# Fitting a minibinder to a DUF2867 domain

The surface our binder covers is largely hydrophobic, with helices flanking a few strands and a loop that carries both charged and aromatic side chains. It belongs to a DUF2867 domain-containing protein from Arcobacteraceae.

Target sequence: MKGICLSSIIYDSKVLEYIDRVDYTDSFETKVSSGETIKELYLELVNSKSKTTDFLMYIRNKIMSIFGVKTVDKNINDDFTVGSKIGLFKIYYISDTEIIAGEKDWHLDFCVSFFKKDDKVMLSTIVKYNNGFGKIYMNIIKPFHKLLVKNSLKKLNK

Starting binder, 90 residues: MSEEEIEELIRRLERKLREAEELLRILFDMVRARVEIARRAERGEEDEEEAENLPFEGMAAMVMIGRLMRQLMVGMEMLRRELEEARRRQ

Predicted structure:
Amino acid sequence: MKGICLSSIIYDSKVLEYIDRVDYTDSFETKVSSGETIKELYLELVNSKSKTTDFLMYIRNKIMSIFGVKTVDKNINDDFTVGSKIGLFKIYYISDTEIIAGEKDWHLDFCVSFFKKDDKVMLSTIVKYNNGFGKIYMNIIKPFHKLLVKNSLKKLNK
Amino acid sequence: MSEEEIEELIRRLERKLREAEELLRILFDMVRARVEIARRAERGEEDEEEAENLPFEGMAAMVMIGRLMRQLMVGMEMLRRELEEARRRQ
Repeated sequence: MKGICLSSIIYDSKVLEYIDRVDYTDSFETKVSSGETIKELYLELVNSKSKTTDFLMYIRNKIMSIFGVKTVDKNINDDFTVGSKIGLFKIYYISDTEIIAGEKDWHLDFCVSFFKKDDKVMLSTIVKYNNGFGKIYMNIIKPFHKLLVKNSLKKLNK
Repeated sequence: MSEEEIEELIRRLERKLREAEELLRILFDMVRARVEIARRAERGEEDEEEAENLPFEGMAAMVMIGRLMRQLMVGMEMLRRELEEARRRQ
């Protein structure tokens, strides 16, 4: 992981305004080009389309077909609204120094803070477990999450 | 509701439940495959190209997989309860 390191401080971040309890957190940082804006770097970080995303949308449509519009849980109905999110994360906050995005759900709330300071960016993940399923799921996927974050930051490294 | 209508409802609910169970298995397998990629990378095993080609949307995909699994589990519980009710009317 050349050019990627653990970051120990996110004290200038507004992320705790969007998630009210920290059950898991990590932070990774890398050096970037000083000429790129936070929006440009974030767009390099997120891609809107992939084979996996297309397949998951297919799965989502199959779920909607099975349960129909009579699904009783309003959270399920909200999750079925395809046009409510750009990409897979909802953007909560944008400034010249920070983008906060995430997803809030019954089982876990997941927030990322993409913070730019000087020639560095820091990507922090904050997770709140809302029940036992969320805790178990996050712990199962945690190694994959860390790998993805590190690889994504490696692509931004300059 | 006629007896024939109740039998058709039961068959429809059973089909939906089987379809939901299959989708849940597919999603679980997707999680397992991705965790295995990460475990191999932690061990320093090759296929660094596979790991390096994983875009950030893979993290968003894992969040979505979790959400879809939750939706299936909740919906399947509701289908099971509806199926029990229909069987009592039979």

Binder helix 1 lies along the target's helices, while helix 3 and the loop before it reach toward the strands. All structures and binding effects here are computed, and none has been tested by experiment. Each candidate makes one or more swaps in the binder and is compared with the parent, the best design so far.

## 1. F56K

In complex with the target, the F56K variant is predicted to lose a great deal of affinity. The parent's F56, in the loop, nestles among target L45, V46, F89 and L123, and its backbone hydrogen-bonds to S152. With lysine, no reliable binding arrangement emerges, probably because a charge is costly to bury among such greasy neighbors. We keep the starting design.

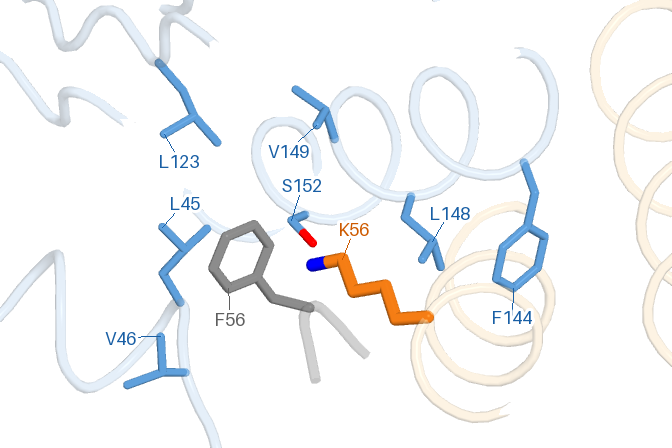
F56K overlaid on the parent's pose near target L45, V46 and L123, with the old side chain gray, the new one orange and target residues blue. In every panel, a dashed line is a polar contact in that particular model; the text follows the consensus of the predictions, so the two can differ.

## 2. R70S

R70S on this target is a probable improvement. In helix 3, the arginine forms a salt bridge with target D105. Serine gives that up, hydrogen-bonds to target W106 and sits against W106 and F133. A small polar group seems to suit this aromatic corner better than a long charged one. This candidate becomes the parent.

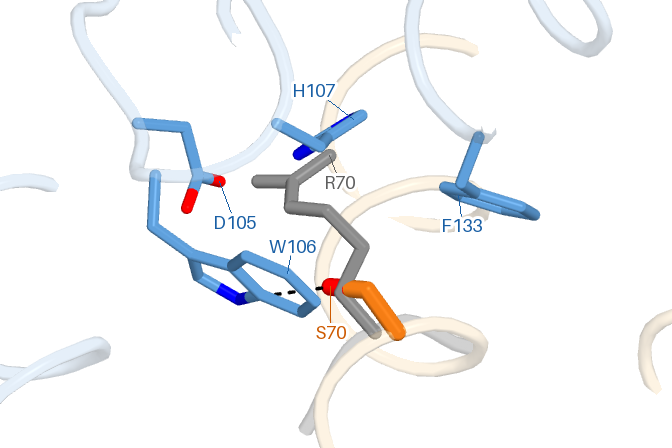
R70S with target D105, W106, H107 and F133.

## 3. A61V, M62H, I65A

Applied to the parent, A61V, M62H and I65A are predicted to strongly disfavor binding. All lie early in helix 3. Valine gains contact with target T52 and L56, but alanine gives up the packing of binder I65 on L56. Histidine keeps the backbone hydrogen bond to target Y137 and the contact with F144, yet loses I141. Helix 1 also loosens. Thinner hydrophobic packing may be responsible, though no swap is isolated. The parent stays.

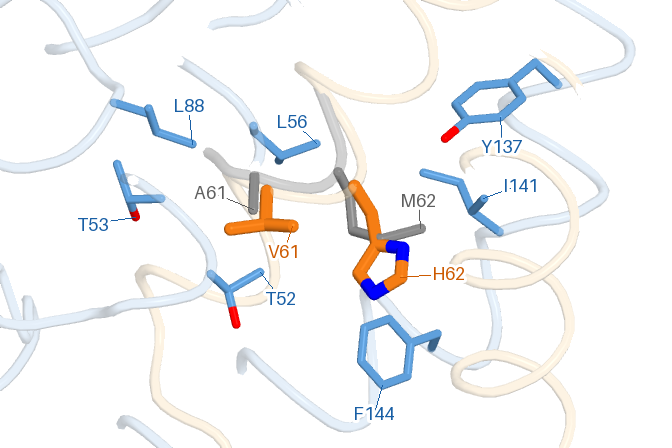
M62H and A61V with target T52, L56, Y137, I141 and F144.

## 4. E19L, F56Y, E57L

There is reason to expect that E19L, F56Y and E57L make binding much weaker. In the parent, E19 in helix 1 rests on target I66, F56 sits in its hydrophobic pocket, and E57 touches target V46. The candidate has no dependable pose. Tyrosine's hydroxyl could be unwelcome in that pocket, as lysine seems to be, but either leucine could also be at fault. None is kept.

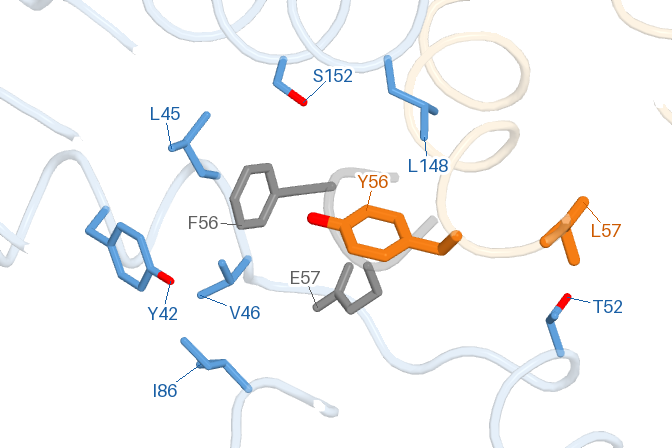
E57L and F56Y overlaid on the parent's pose near target Y42, L45, V46 and T52.

## 5. R39M, G58M, A60M

Predicted affinity with R39M, G58M and A60M is badly compromised. Position 39 in helix 1 goes from grazing target P143 to no stable contact. In the loop, M58 gains target L148, while M60, opening helix 3, keeps F89 but loses L88. Helix 1 drops its contacts with target T52, P143 and L147, so the added bulk may be propping the binder away. The parent is unchanged.

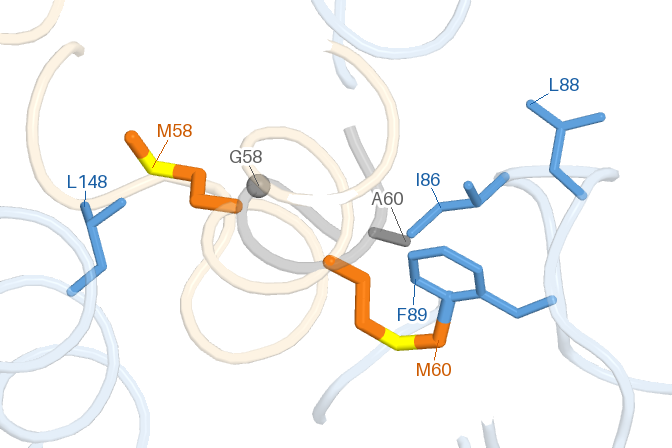
A60M and G58M with target I86, L88, F89 and L148.

## 6. E19D, I37Q, L72Y

My read on E19D, I37Q and L72Y is probably a large loss in affinity. In helix 1, the shorter D19 lets go of target I66, and Q37 loses a faint contact with L147. In helix 3, tyrosine lands on target I66, whereas leucine lies on I63. The whole binder shifts, bringing its L24 and F28 onto the target while K16, V31 and R34 lose packing. The larger ring may force that move. We discard these swaps.

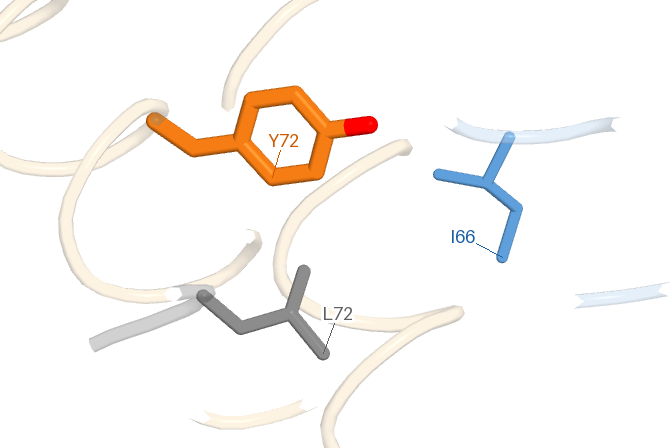
L72Y beside target I66, with the old binder overlaid on the new pose.

## 7. M59P, V63F, R67I

In the modeled complex, the M59P, V63F and R67I variant has enhanced affinity. Loop residue M59 packs against target F89, F110, H145, L148 and V149, whereas proline only skims the area. In helix 3, valine covers target F89, E103 and F110, while phenylalanine reaches into a pocket formed by L108, F110, T125, V127, M138 and H145. Isoleucine replaces the salt bridges from R67 to target D79, E103 and D105 with packing on the latter two.

Binder E57 and S70 also gain hydrogen bonds to target T52 and D105, respectively. The ring plausibly takes over space that methionine vacates, but the credit belongs to the set. This is the new parent.

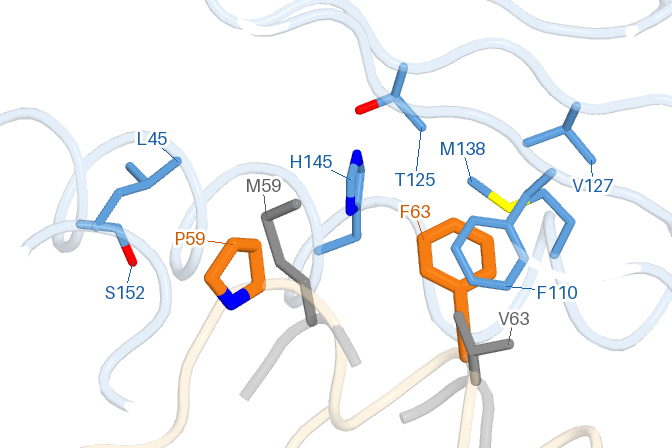
V63F and M59P with target L45, F110, T125, V127, M138 and H145.

## 8. I37L

I37L is a probable wash. Isoleucine in helix 1 now packs on target F144, and leucine only brushes it, while binder E57 picks up contact with that ring. The exact branching here seems unimportant. The parent keeps isoleucine.

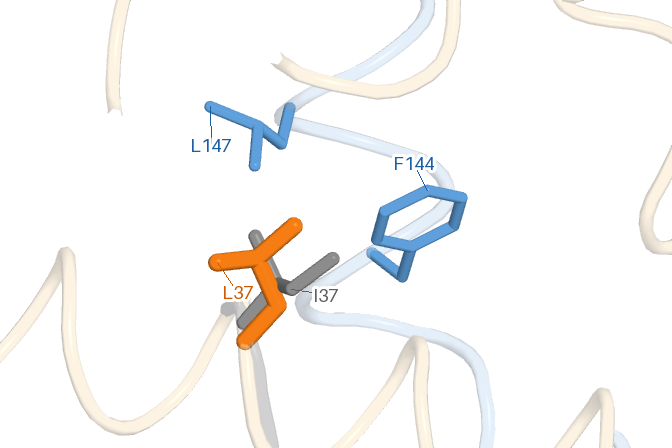
I37L with target F144 and L147.

## 9. A60G

Applied to the parent, A60G is predicted to be binding-neutral. Removing the methyl group loses most of the contact with target L88 and F89. Binder P59 settles against target L123 and V149, and binder L54 against F144, which may compensate. Alanine stays.

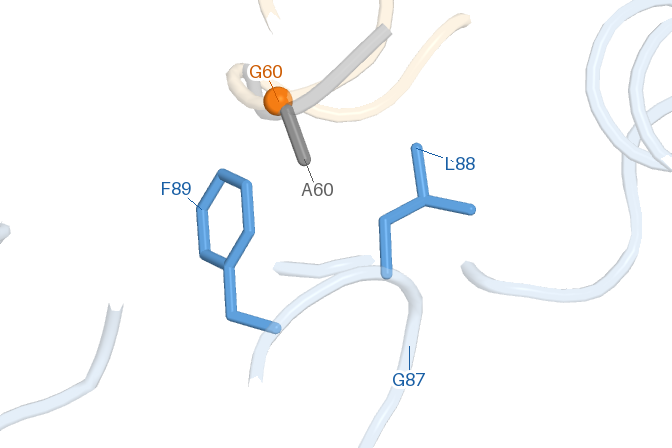
A60G with target G87, L88 and F89.

## 10. G58P

We can expect G58P to make binding neither stronger nor weaker. Glycine scarcely meets the target, while proline packs on its V46. The loop apparently accepts a rigid residue here without profiting from the extra contact. The swap is not carried forward.

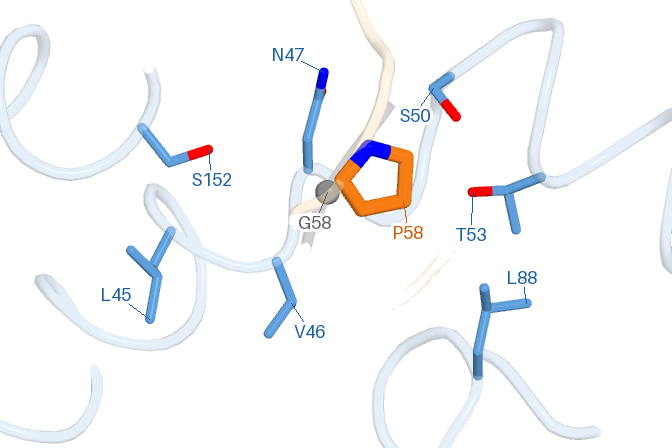
G58P with target L45, V46, N47 and S152.

## 11. A20Q, E57Y, M73F

With A20Q, E57Y and M73F, computed affinity is severely compromised. In the parent, A20 in helix 1 lies just off target I66 and F67, E57 hydrogen-bonds to T52 and packs on L148, and M73 in helix 3 rests on F133. No convincing pose is found for the candidate. Every swap adds bulk, so crowding is plausible, but we cannot locate it. The parent stands.

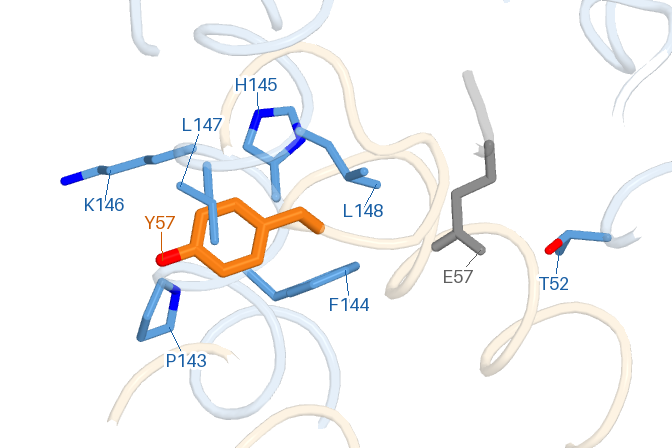
E57Y overlaid on the parent's pose near target T52, F144 and L148.

## 12. K16R

I read K16R as probably making no real difference to affinity. Lysine in helix 1 packs on target I66, whereas arginine hydrogen-bonds to that residue's backbone. Either long, basic side chain appears to serve at this edge. We keep lysine.

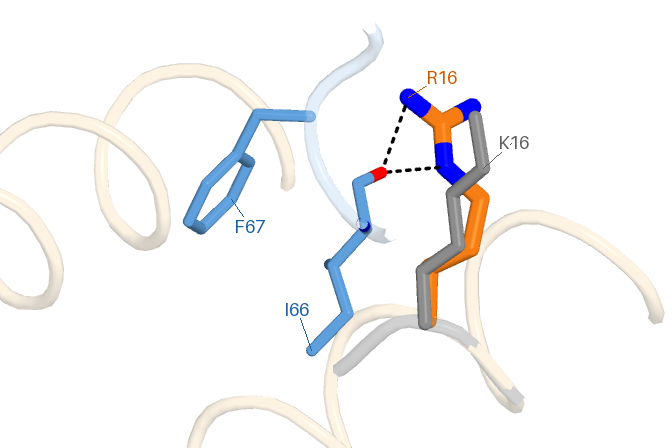
K16R with target I66 and F67.

## 13. A38S, M69K, V74A

The A38S, M69K and V74A variant is predicted to have reduced affinity for the target. Serine in helix 1 keeps alanine's contacts with target P143 and F144, but brings a hydroxyl to a nonpolar patch. In helix 3, lysine puts a charge near target Y137, which methionine merely grazes, and alanine largely loses valine's hold on W106. Each could cost something, and new contacts elsewhere seem insufficient to repay it. None is kept.

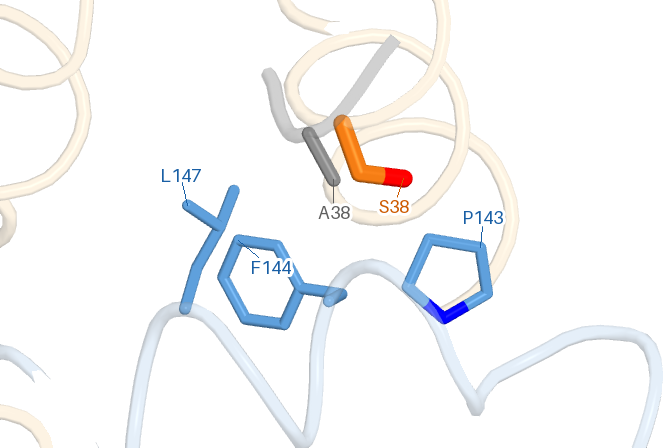
A38S with target P143, F144 and L147.

## 14. L23R, L27I, I65L

Together, L23R, L27I and I65L are a probable impairment. In helix 1, leucine 23 packs along target K62, whereas arginine sets one positive charge beside another. Binder I27 and L65 preserve contacts with target I59 and L56, respectively, although binder M30 and L68 slip off L56. Repulsion and looser packing are both reasonable explanations. The parent holds.

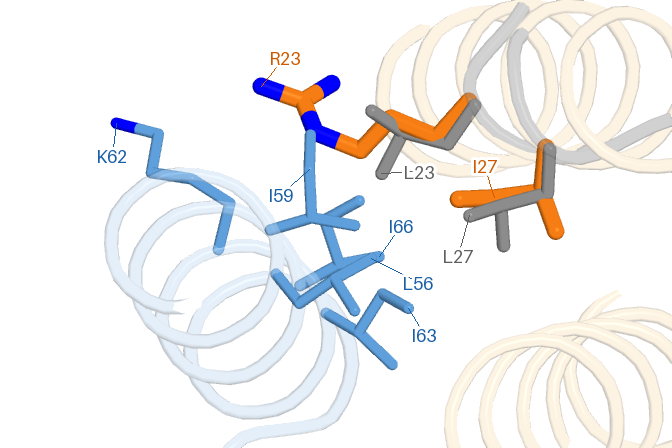
L23R and L27I with target L56, I59, K62 and I63.

## 15. P55L, F63H, G75M

Applied to the parent, P55L, F63H and G75M are expected to disfavor binding heavily. Leucine in the loop gains packing on target F144 and L147, and methionine in helix 3 gains I63 and F67, where the old residues hardly make contact. Histidine, however, retains only target F110 from the pocket that phenylalanine fills. I suspect the smaller, more polar ring, though it is not tested alone. These swaps are dropped.

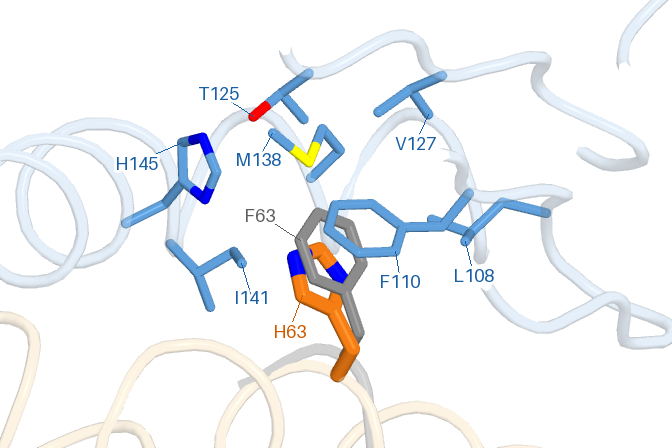
F63H with target L108, F110, T125, V127, M138 and H145.

## 16. E42Q

E42Q is expected to leave binding much as it is. Both side chains, on helix 1, make only glancing contact with target P143, so the charge probably matters little. Glutamate stays.

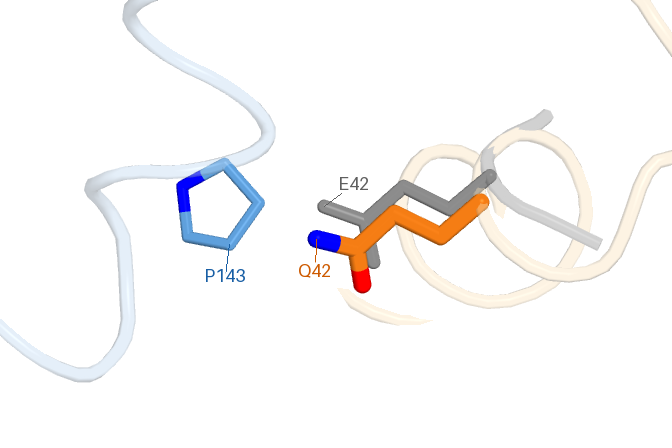
E42Q beside target P143.

## What this target wants

The best design is candidate 7, which carries M59P, V63F, R67I and R70S. It has a confidently modeled interface and is predicted to bind far better than the start.

Final sequence: MSEEEIEELIRRLERKLREAEELLRILFDMVRARVEIARRAERGEEDEEEAENLPFEGPAAMFMIGILMSQLMVGMEMLRRELEEARRRQ

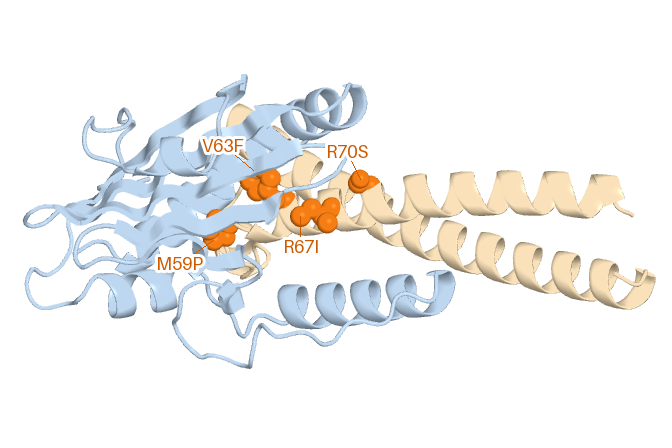
The final complex, with the target pale blue, the binder pale orange and side chains that differ from the start as orange spheres.

The predictions favor a hydrophobic helix 3, with binder F63 in the pocket around target F110, accompanied by P59 and I67. Binder M62, M64, I65, L68 and L72 provide nonpolar packing on the target's helices, as do L23, I26, L27, M30 and A38 from helix 1. Beside target W106, a small polar serine is favored over arginine at binder position 70, with V74 packing nearby.

In the loop, the models support keeping F56, although its main final contact is a backbone hydrogen bond to target N47, and E57, which hydrogen-bonds to target T52. The modest swaps tried singly at binder positions 16, 37, 42, 58 and 60 make little predicted difference.

The clearest thing to avoid is lysine at binder position 56. More tentatively, since the evidence comes from combined swaps, the predictions argue against histidine at 62 or 63, a positive charge facing target K62, and bulky replacements at binder positions 57, 60 and 72.